# Substitutions in a nanobody against beta-phosphoglucomutase

The target was beta-phosphoglucomutase from Chlamydiota: MEWIDRFDFFLFDLDGLLVNTEHIHFQAYKNMCYRRGCILDCSFQDFCNIAHATEDGLKLYIYSKFPNLYQKEPRWEVLYKEKNNLYFELLKSSKIELMKGAYDLLKILNEKNKNSCVVTNSLKEQTDLIKGNIPILKVISHWITREDYIKPKPNPEGYFTAIKLYSKKGDKIIGFEDTIKGLKALINTSALCVLISPSNYPPLNVILPREVFHFESLEDIKDSFFNIIT

The starting nanobody, numbered sequentially like the target, was: QVQLVESGGGLVQAGGSLRLSCVVSGSISSLDIAGWYRQAPGKQRELVAAIFSDGDTNYVDSVKGRFTISKDNAKKTVYLQMNSLKPEDTADYFCNLLEIGGLGIEVWGQGTQVTVSS

Backbone model:
Amino acid sequence: MEWIDRFDFFLFDLDGLLVNTEHIHFQAYKNMCYRRGCILDCSFQDFCNIAHATEDGLKLYIYSKFPNLYQKEPRWEVLYKEKNNLYFELLKSSKIELMKGAYDLLKILNEKNKNSCVVTNSLKEQTDLIKGNIPILKVISHWITREDYIKPKPNPEGYFTAIKLYSKKGDKIIGFEDTIKGLKALINTSALCVLISPSNYPPLNVILPREVFHFESLEDIKDSFFNIIT
Amino acid sequence: QVQLVESGGGLVQAGGSLRLSCVVSGSISSLDIAGWYRQAPGKQRELVAAIFSDGDTNYVDSVKGRFTISKDNAKKTVYLQMNSLKPEDTADYFCNLLEIGGLGIEVWGQGTQVTVSS
């Protein structure tokens, strides 16, 4: 993996990029709705598309699907807190797995003493539990969690915060995202942008900025990438 | 940029009807989820009706049977037909749009006032 030597600072999303947790998020939302008398019956693919599209996509979808839920509890922050509590409990009982290629990449970054930061919309208590279950994640130097900034992705604030706090002047920065929402946040920085997603996600008719590199998994990034980024 | 412009509000007597229109301007590939919300003076904004890309609709119980949400994809317009209006329906009415595909668009209109007199 000689391409790693071209960069000084590595930025990572967490959910769906390093760890396979999106199904657990989906189940937490289903459980929250169920406790409120609502059956969330969309497919996992639809859930992900909605969640990854906009900041308030799931809020708008759920309230549109269940107008009487909105009437009974119009404060989304209450429902979101209920979902987060259910998600945390599910994390404790779930086997949390790394995404393909994440282990090998993190192992090499550690061996090369590369500086790295996770930037995530997830809460600190959620990320701490995930790190406890997957020790290789502890090699990541820095963590920017939802509490560390005001405006979540697609706003670039989280990534700007990571760069300001943990990069050095002149650092060559690379960032990895798995969603259009996350990519919108990352692309406003100086980082070279890598999108890790299936070829059919996001929809291929989305305009990709000129300097975005796309792979289907972290394991698909090969030494030939080193020659492309020159 | 995508913008939403509501129209069709006004003053109407109880039992009357109004039709609200929400015109989408700018580049959008689909109307995946559109909704009408309302906010009465001193109250929180509430969802009234929603329509999905497949034509499915949902309504809050207080307007079910009286209000109908619809869309015209060719005109990029979302409608709310409001029948049997009550003084309790008095509010500012706001259109909202979510496009899931493409670039992911979430946008609100500026609103249109509906006043129902007794």

All structures and binding effects described here were predicted by a model, and none was measured in an experiment.

Mutant 1. The binder received Ile33Val in CDR1, Asp54Asn in CDR2, and Leu103Phe and Glu106Lys in CDR3, a combination that is expected to hurt binding severely. In the baseline (the best design so far), Ile33 lay against target Tyr61, Leu103 against target Lys184 and Val206, and Glu106 hydrogen-bonded to target Thr54. Lysine at 106 could in principle have relieved repulsion from nearby target Asp56, but the mutant could not be placed reliably on the target, so the cause of the loss remained unknown.

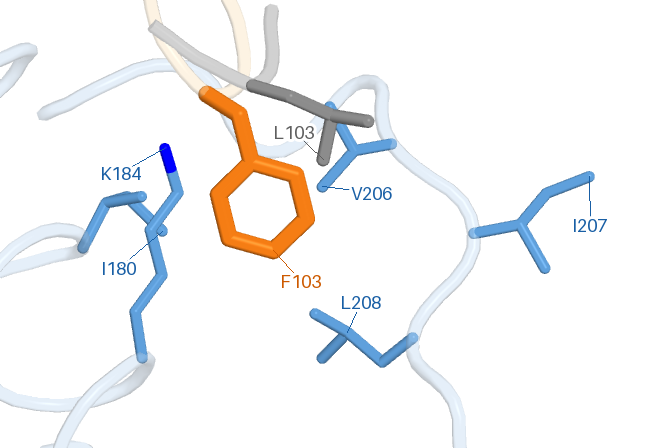
Leu103Phe is shown with the old side chain in gray, the new one in orange, and target residues including Ile180, Lys184 and Val206 in blue. These views use one predicted model apiece and draw its polar contacts as dashes; some don't hold up in repeat predictions, and the text doesn't count them.

Mutant 2. Together, Leu103Tyr and Gly104Asp in CDR3 are expected to hurt greatly. Both original residues made backbone hydrogen bonds to target Lys184. Glycine permits backbone angles that other residues resist, so aspartate may have distorted the loop despite having a charge complementary to the lysine. No dependable binding arrangement emerged to test that idea.

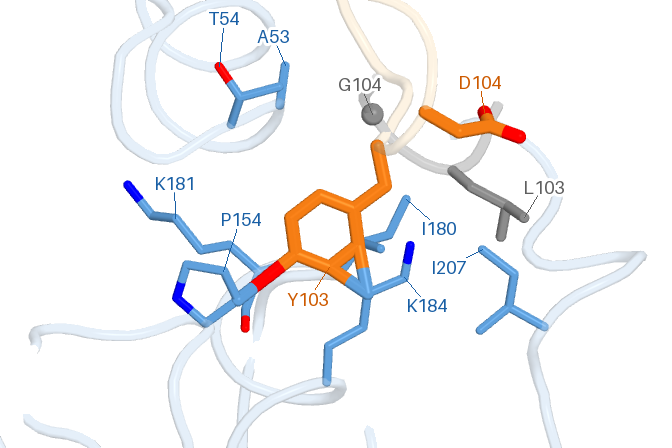
Leu103Tyr and Gly104Asp appear with target Ala53, Thr54, Ile180 and Lys184.

Mutant 3. Pairing Leu103Tyr with Gly104Ala is expected to hurt, though less than the previous pair. The binder's position was again uncertain, leaving the fate of the bonds to target Lys184 unknown. Because mutants 2 and 3 differed only at binder position 104, a small neutral side chain appeared easier to accommodate there than an acidic one.

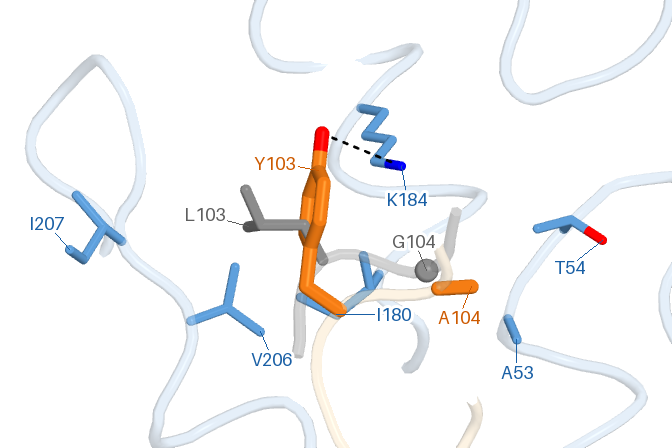
Leu103Tyr and Gly104Ala are drawn with target Ala53, Thr54, Lys184 and Val206.

Mutant 4. Tyr59Ala in CDR2, with Ile100Leu, Gly102Asp and Gly104Ser in CDR3, is expected to hurt badly. In the baseline, Ile100 rested on target Asn49 and Ile50, whereas Tyr59 and Gly102 only grazed the target. Replacing two glycines could have restricted the loop, but the modelled complex was too uncertain to single out any substitution.

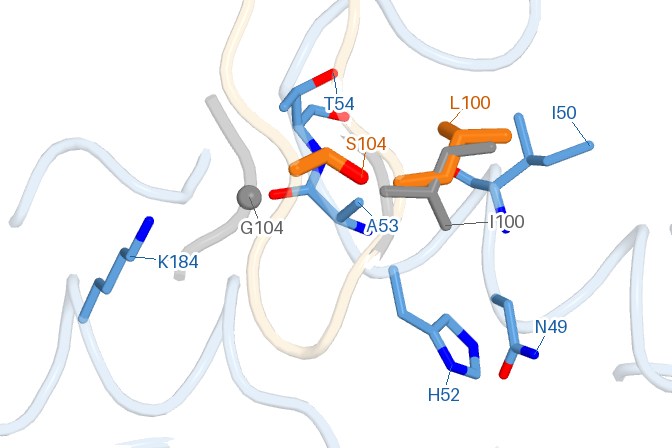
Ile100Leu and Gly104Ser are overlaid on the baseline pose, near target Asn49, Ile50 and Lys184.

Mutant 5. The set of Tyr59Val, Asn96Ile, Ile100Tyr and Gly104Trp is expected to hurt. Binder Tyr59 had only brushed target Pro67 and Asn68, and Asn96, at the base of CDR3, had brushed target Leu60. Bulky rings at 100 and 104 may have crowded the loop where it met target Ile50 and Lys184, although the new contacts could not be established.

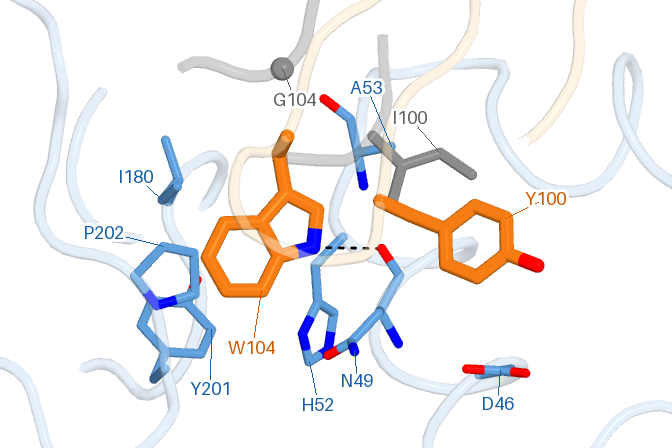
Gly104Trp and Ile100Tyr are shown among target Asn49, His52, Ala53 and Ile180.

Mutant 6. Combining Tyr59Asn, Leu98Phe, Leu103Tyr and Ile105Asp is expected to hurt substantially. In CDR3, Leu98 had sat against target Thr54 and Gly57, and Ile105 had lightly touched the same threonine. A phenyl ring might have fitted poorly so close to the target backbone, but without a trustworthy structure this remained conjecture.

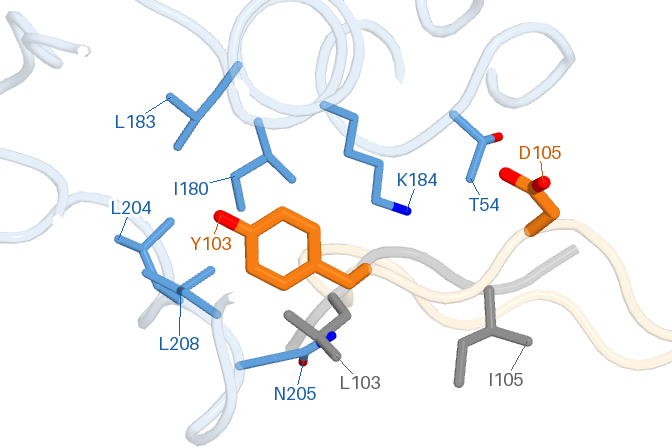
Leu103Tyr and Ile105Asp appear with target Thr54, Ile180, Lys184 and Leu208.

Mutant 7. Two tryptophans, introduced by Ile33Trp in CDR1 and Asp56Trp in CDR2, are expected to hurt severely. Binder Ile33 had packed against target Tyr61, while binder Asp56 had scarcely reached target Lys65. The large rings may have been too much for this helical surface, though no clear binding mode was found. The starting design remained the baseline.

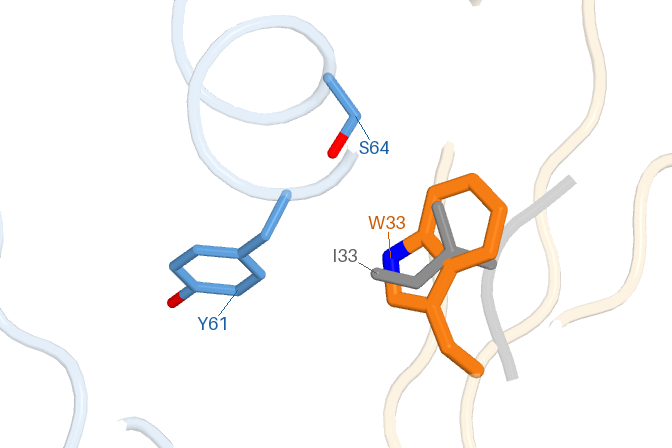
Ile33Trp is shown beside target Tyr61 and Ser64.

Mutant 8. Asp56Glu in CDR2 and Leu103Tyr in CDR3 are together expected to help, and both entered the baseline. One methylene longer than aspartate, binder Glu56 lay against target Lys65 and formed a salt bridge with it. Tyr103 kept the backbone bond to target Lys184 and packed against target Ile180, Lys184 and Leu208, while binder Asn58 lost its bond to the Lys65 backbone. Since Tyr103 had also appeared in three poorer mutants, the salt bridge was a plausible source of the gain, but neither substitution was tested alone.

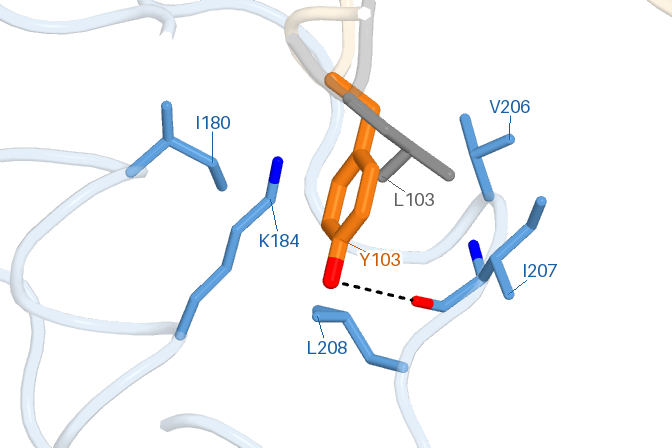
Leu103Tyr is drawn with target Ile180, Lys184, Val206 and Leu208.

Mutant 9. Adding Leu31Lys in CDR1 and Gly104Ala in CDR3 is expected to hurt greatly. In the new baseline, Leu31 had no consistent partner, and Gly104 only skimmed target Ala53, Thr54 and Lys184. The mutant had no well-defined placement, and these sparse contacts did not explain the loss.

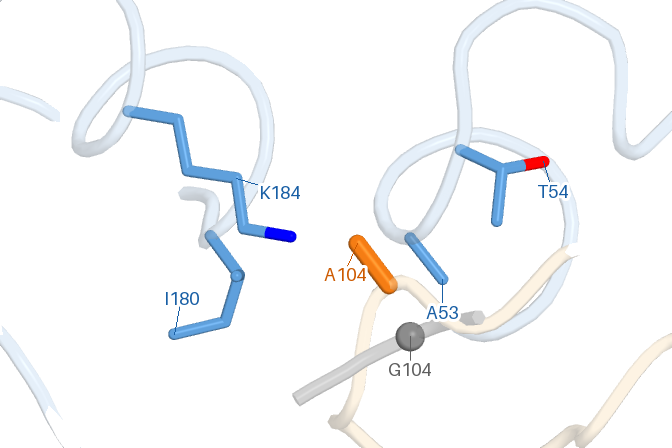
Gly104Ala appears with target Ala53, Thr54, Ile180 and Lys184.

Mutant 10. The CDR3 substitutions Gly102Ser and Ile105Ser are expected to hurt badly. Both positions touched the target only lightly before and after, but their neighbours lost contacts. Binder Leu98 no longer packed against target Thr54, Glu106 lost its hydrogen bond to that threonine, and Tyr103 lost its backbone bond to target Lys184. The damage therefore seemed indirect, perhaps through a shift of the loop.

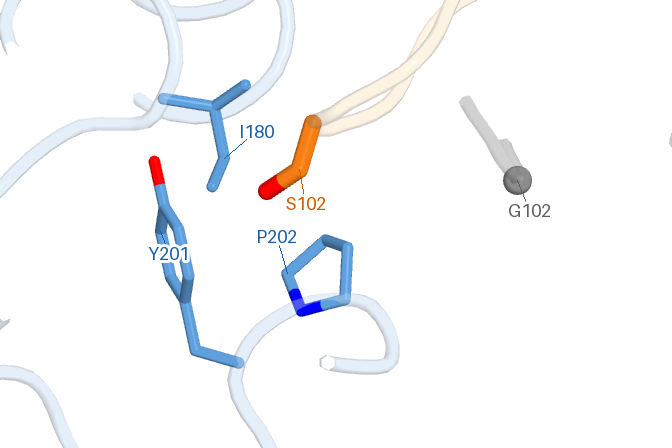
Gly102Ser is shown near target Ile180, Tyr201 and Pro202, with the earlier binder overlaid on the new pose.

Mutant 11. Leu31Lys and Ile33Val in CDR1, with Gly104Ala and Ile105Arg in CDR3, are expected to help, and all four were carried forward. Lys31 formed a salt bridge with target Asp46, while Val33, Ala104 and Arg105 made only glancing contacts. Elsewhere, target Tyr70 exchanged its contacts with binder Tyr37 and Arg45 for one with binder Glu46. The backbone bond of binder Asp61 moved from target Asn68 to Gln71, and binder Asn58 regained its bond to target Lys65. Mutant 9 had lacked only Val33 and Arg105, so one or both reversed the outcome, although their own contacts did not reveal how.

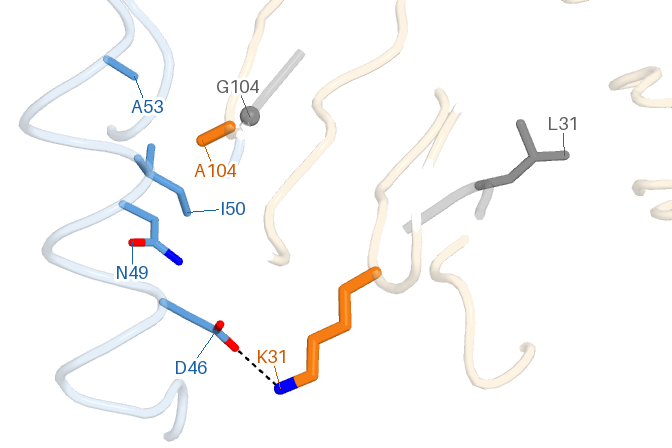
Gly104Ala and Leu31Lys are shown near target Asp46, Asn49, Ile50 and Ala53, with the earlier binder overlaid on the new pose.

Mutant 12. Ile28Val and Asp32Tyr in CDR1 came with Tyr103Leu and Glu106Ile in CDR3; the set is expected to help and became the baseline. Binder Glu106 had bonded to the backbone of target Asp56, but at the cost of holding two negative charges close together. Ile106 instead packed against target Thr54, Asp56 and Leu60. The restored Leu103 kept the tyrosine's latest partners, target Pro202 and Ile207, and added Ile180. Positions 28 and 32 made no lasting contact, so reduced repulsion and better packing were the likeliest explanations, though neither was isolated.

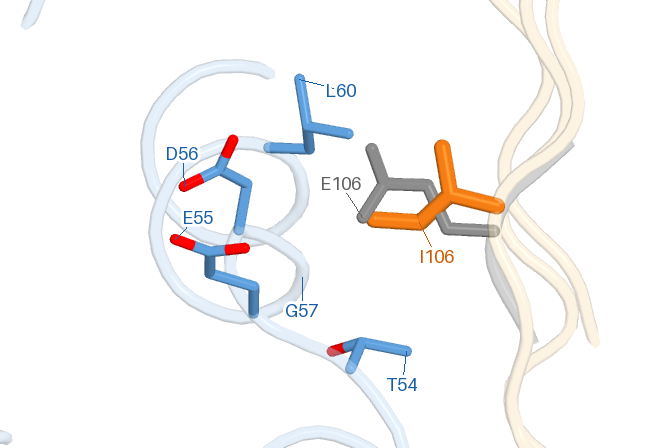
Glu106Ile is drawn with target Thr54, Asp56 and Leu60.

Mutant 13. Within CDR3, Leu98Val plus Gly101Pro is expected to hurt severely. Leu98 had reached target Gly57 and Tyr61, whereas the shorter valine met target Leu60 instead. Position 101 still only grazed target Asn49, and a new contact between binder Leu103 and target Val206 did not compensate. Either the lost reach or proline's rigid backbone could have been responsible.

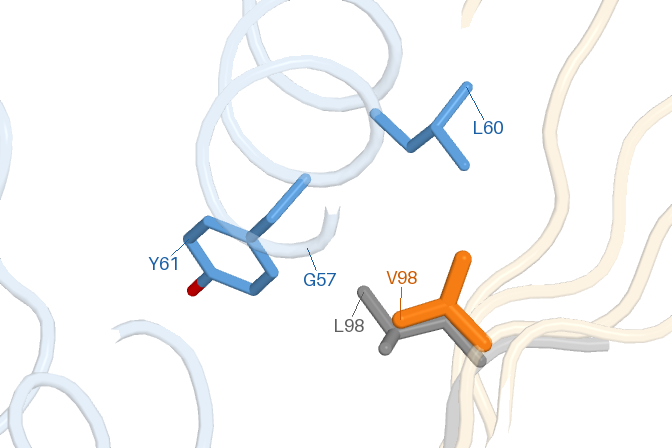
Leu98Val appears beside target Gly57, Leu60 and Tyr61.

Mutant 14. Leu103Val with Ile106Thr is expected to leave binding about the same, and the baseline was kept. Val103 gave up leucine's packing and merely brushed target Ala53 and Pro203. Thr106 retained target Thr54 and Leu60 but lost Asp56. This suggested that the lost contacts were dispensable, or that the two effects offset each other.

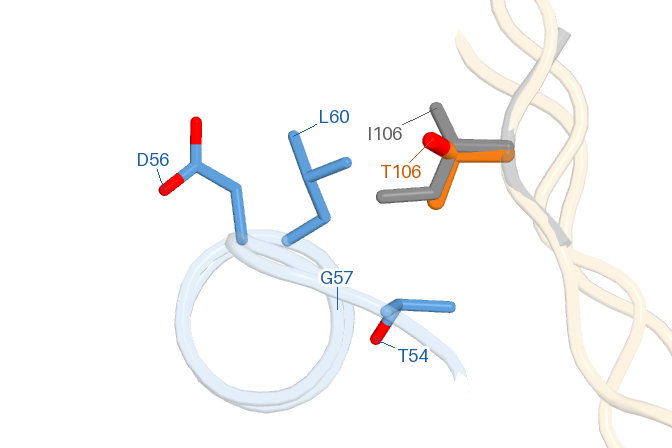
Ile106Thr is shown with target Thr54, Asp56, Gly57 and Leu60.

The best design overall was mutant 12, predicted to bind far better than the start and modelled with a confident interface. It carried Ile28Val, Leu31Lys, Asp32Tyr, Ile33Val, Asp56Glu, Gly104Ala, Ile105Arg and Glu106Ile.

Its sequence was: QVQLVESGGGLVQAGGSLRLSCVVSGSVSSKYVAGWYRQAPGKQRELVAAIFSDGETNYVDSVKGRFTISKDNAKKTVYLQMNSLKPEDTADYFCNLLEIGGLARIVWGQGTQVTVSS

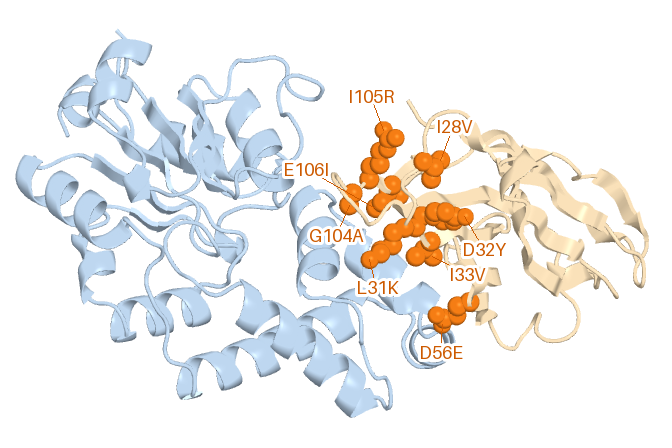
The final complex is shown with the target in pale blue, the binder in pale orange, and side chains that differ from the start as orange spheres.

The predictions favored a binder that covered the target's helical surface from Gly57 to Lys65 with nonpolar side chains, namely Val33, Ala50, Phe52 and Leu98. Binder Asn58 bonded to the target backbone there, and framework Glu46, Leu47, Val60 and Asp61 held target Tyr70 and Gln71. Around this core, they favored long side chains of complementary charge: lysine at 31 for target Asp46 and glutamate at 56 for target Lys65. In CDR3, they favored isoleucine at 100 against target Ile50 and Tyr61, and an uncharged residue at 106 beside target Asp56, while position 103 tolerated some variety. They disfavored combinations that put tryptophan at 33 and 56, replaced Leu98 or Ile100, altered Gly101 or Gly102, or placed anything larger than alanine at 104. Because every mutant carried several substitutions, each preference may have depended on its companions.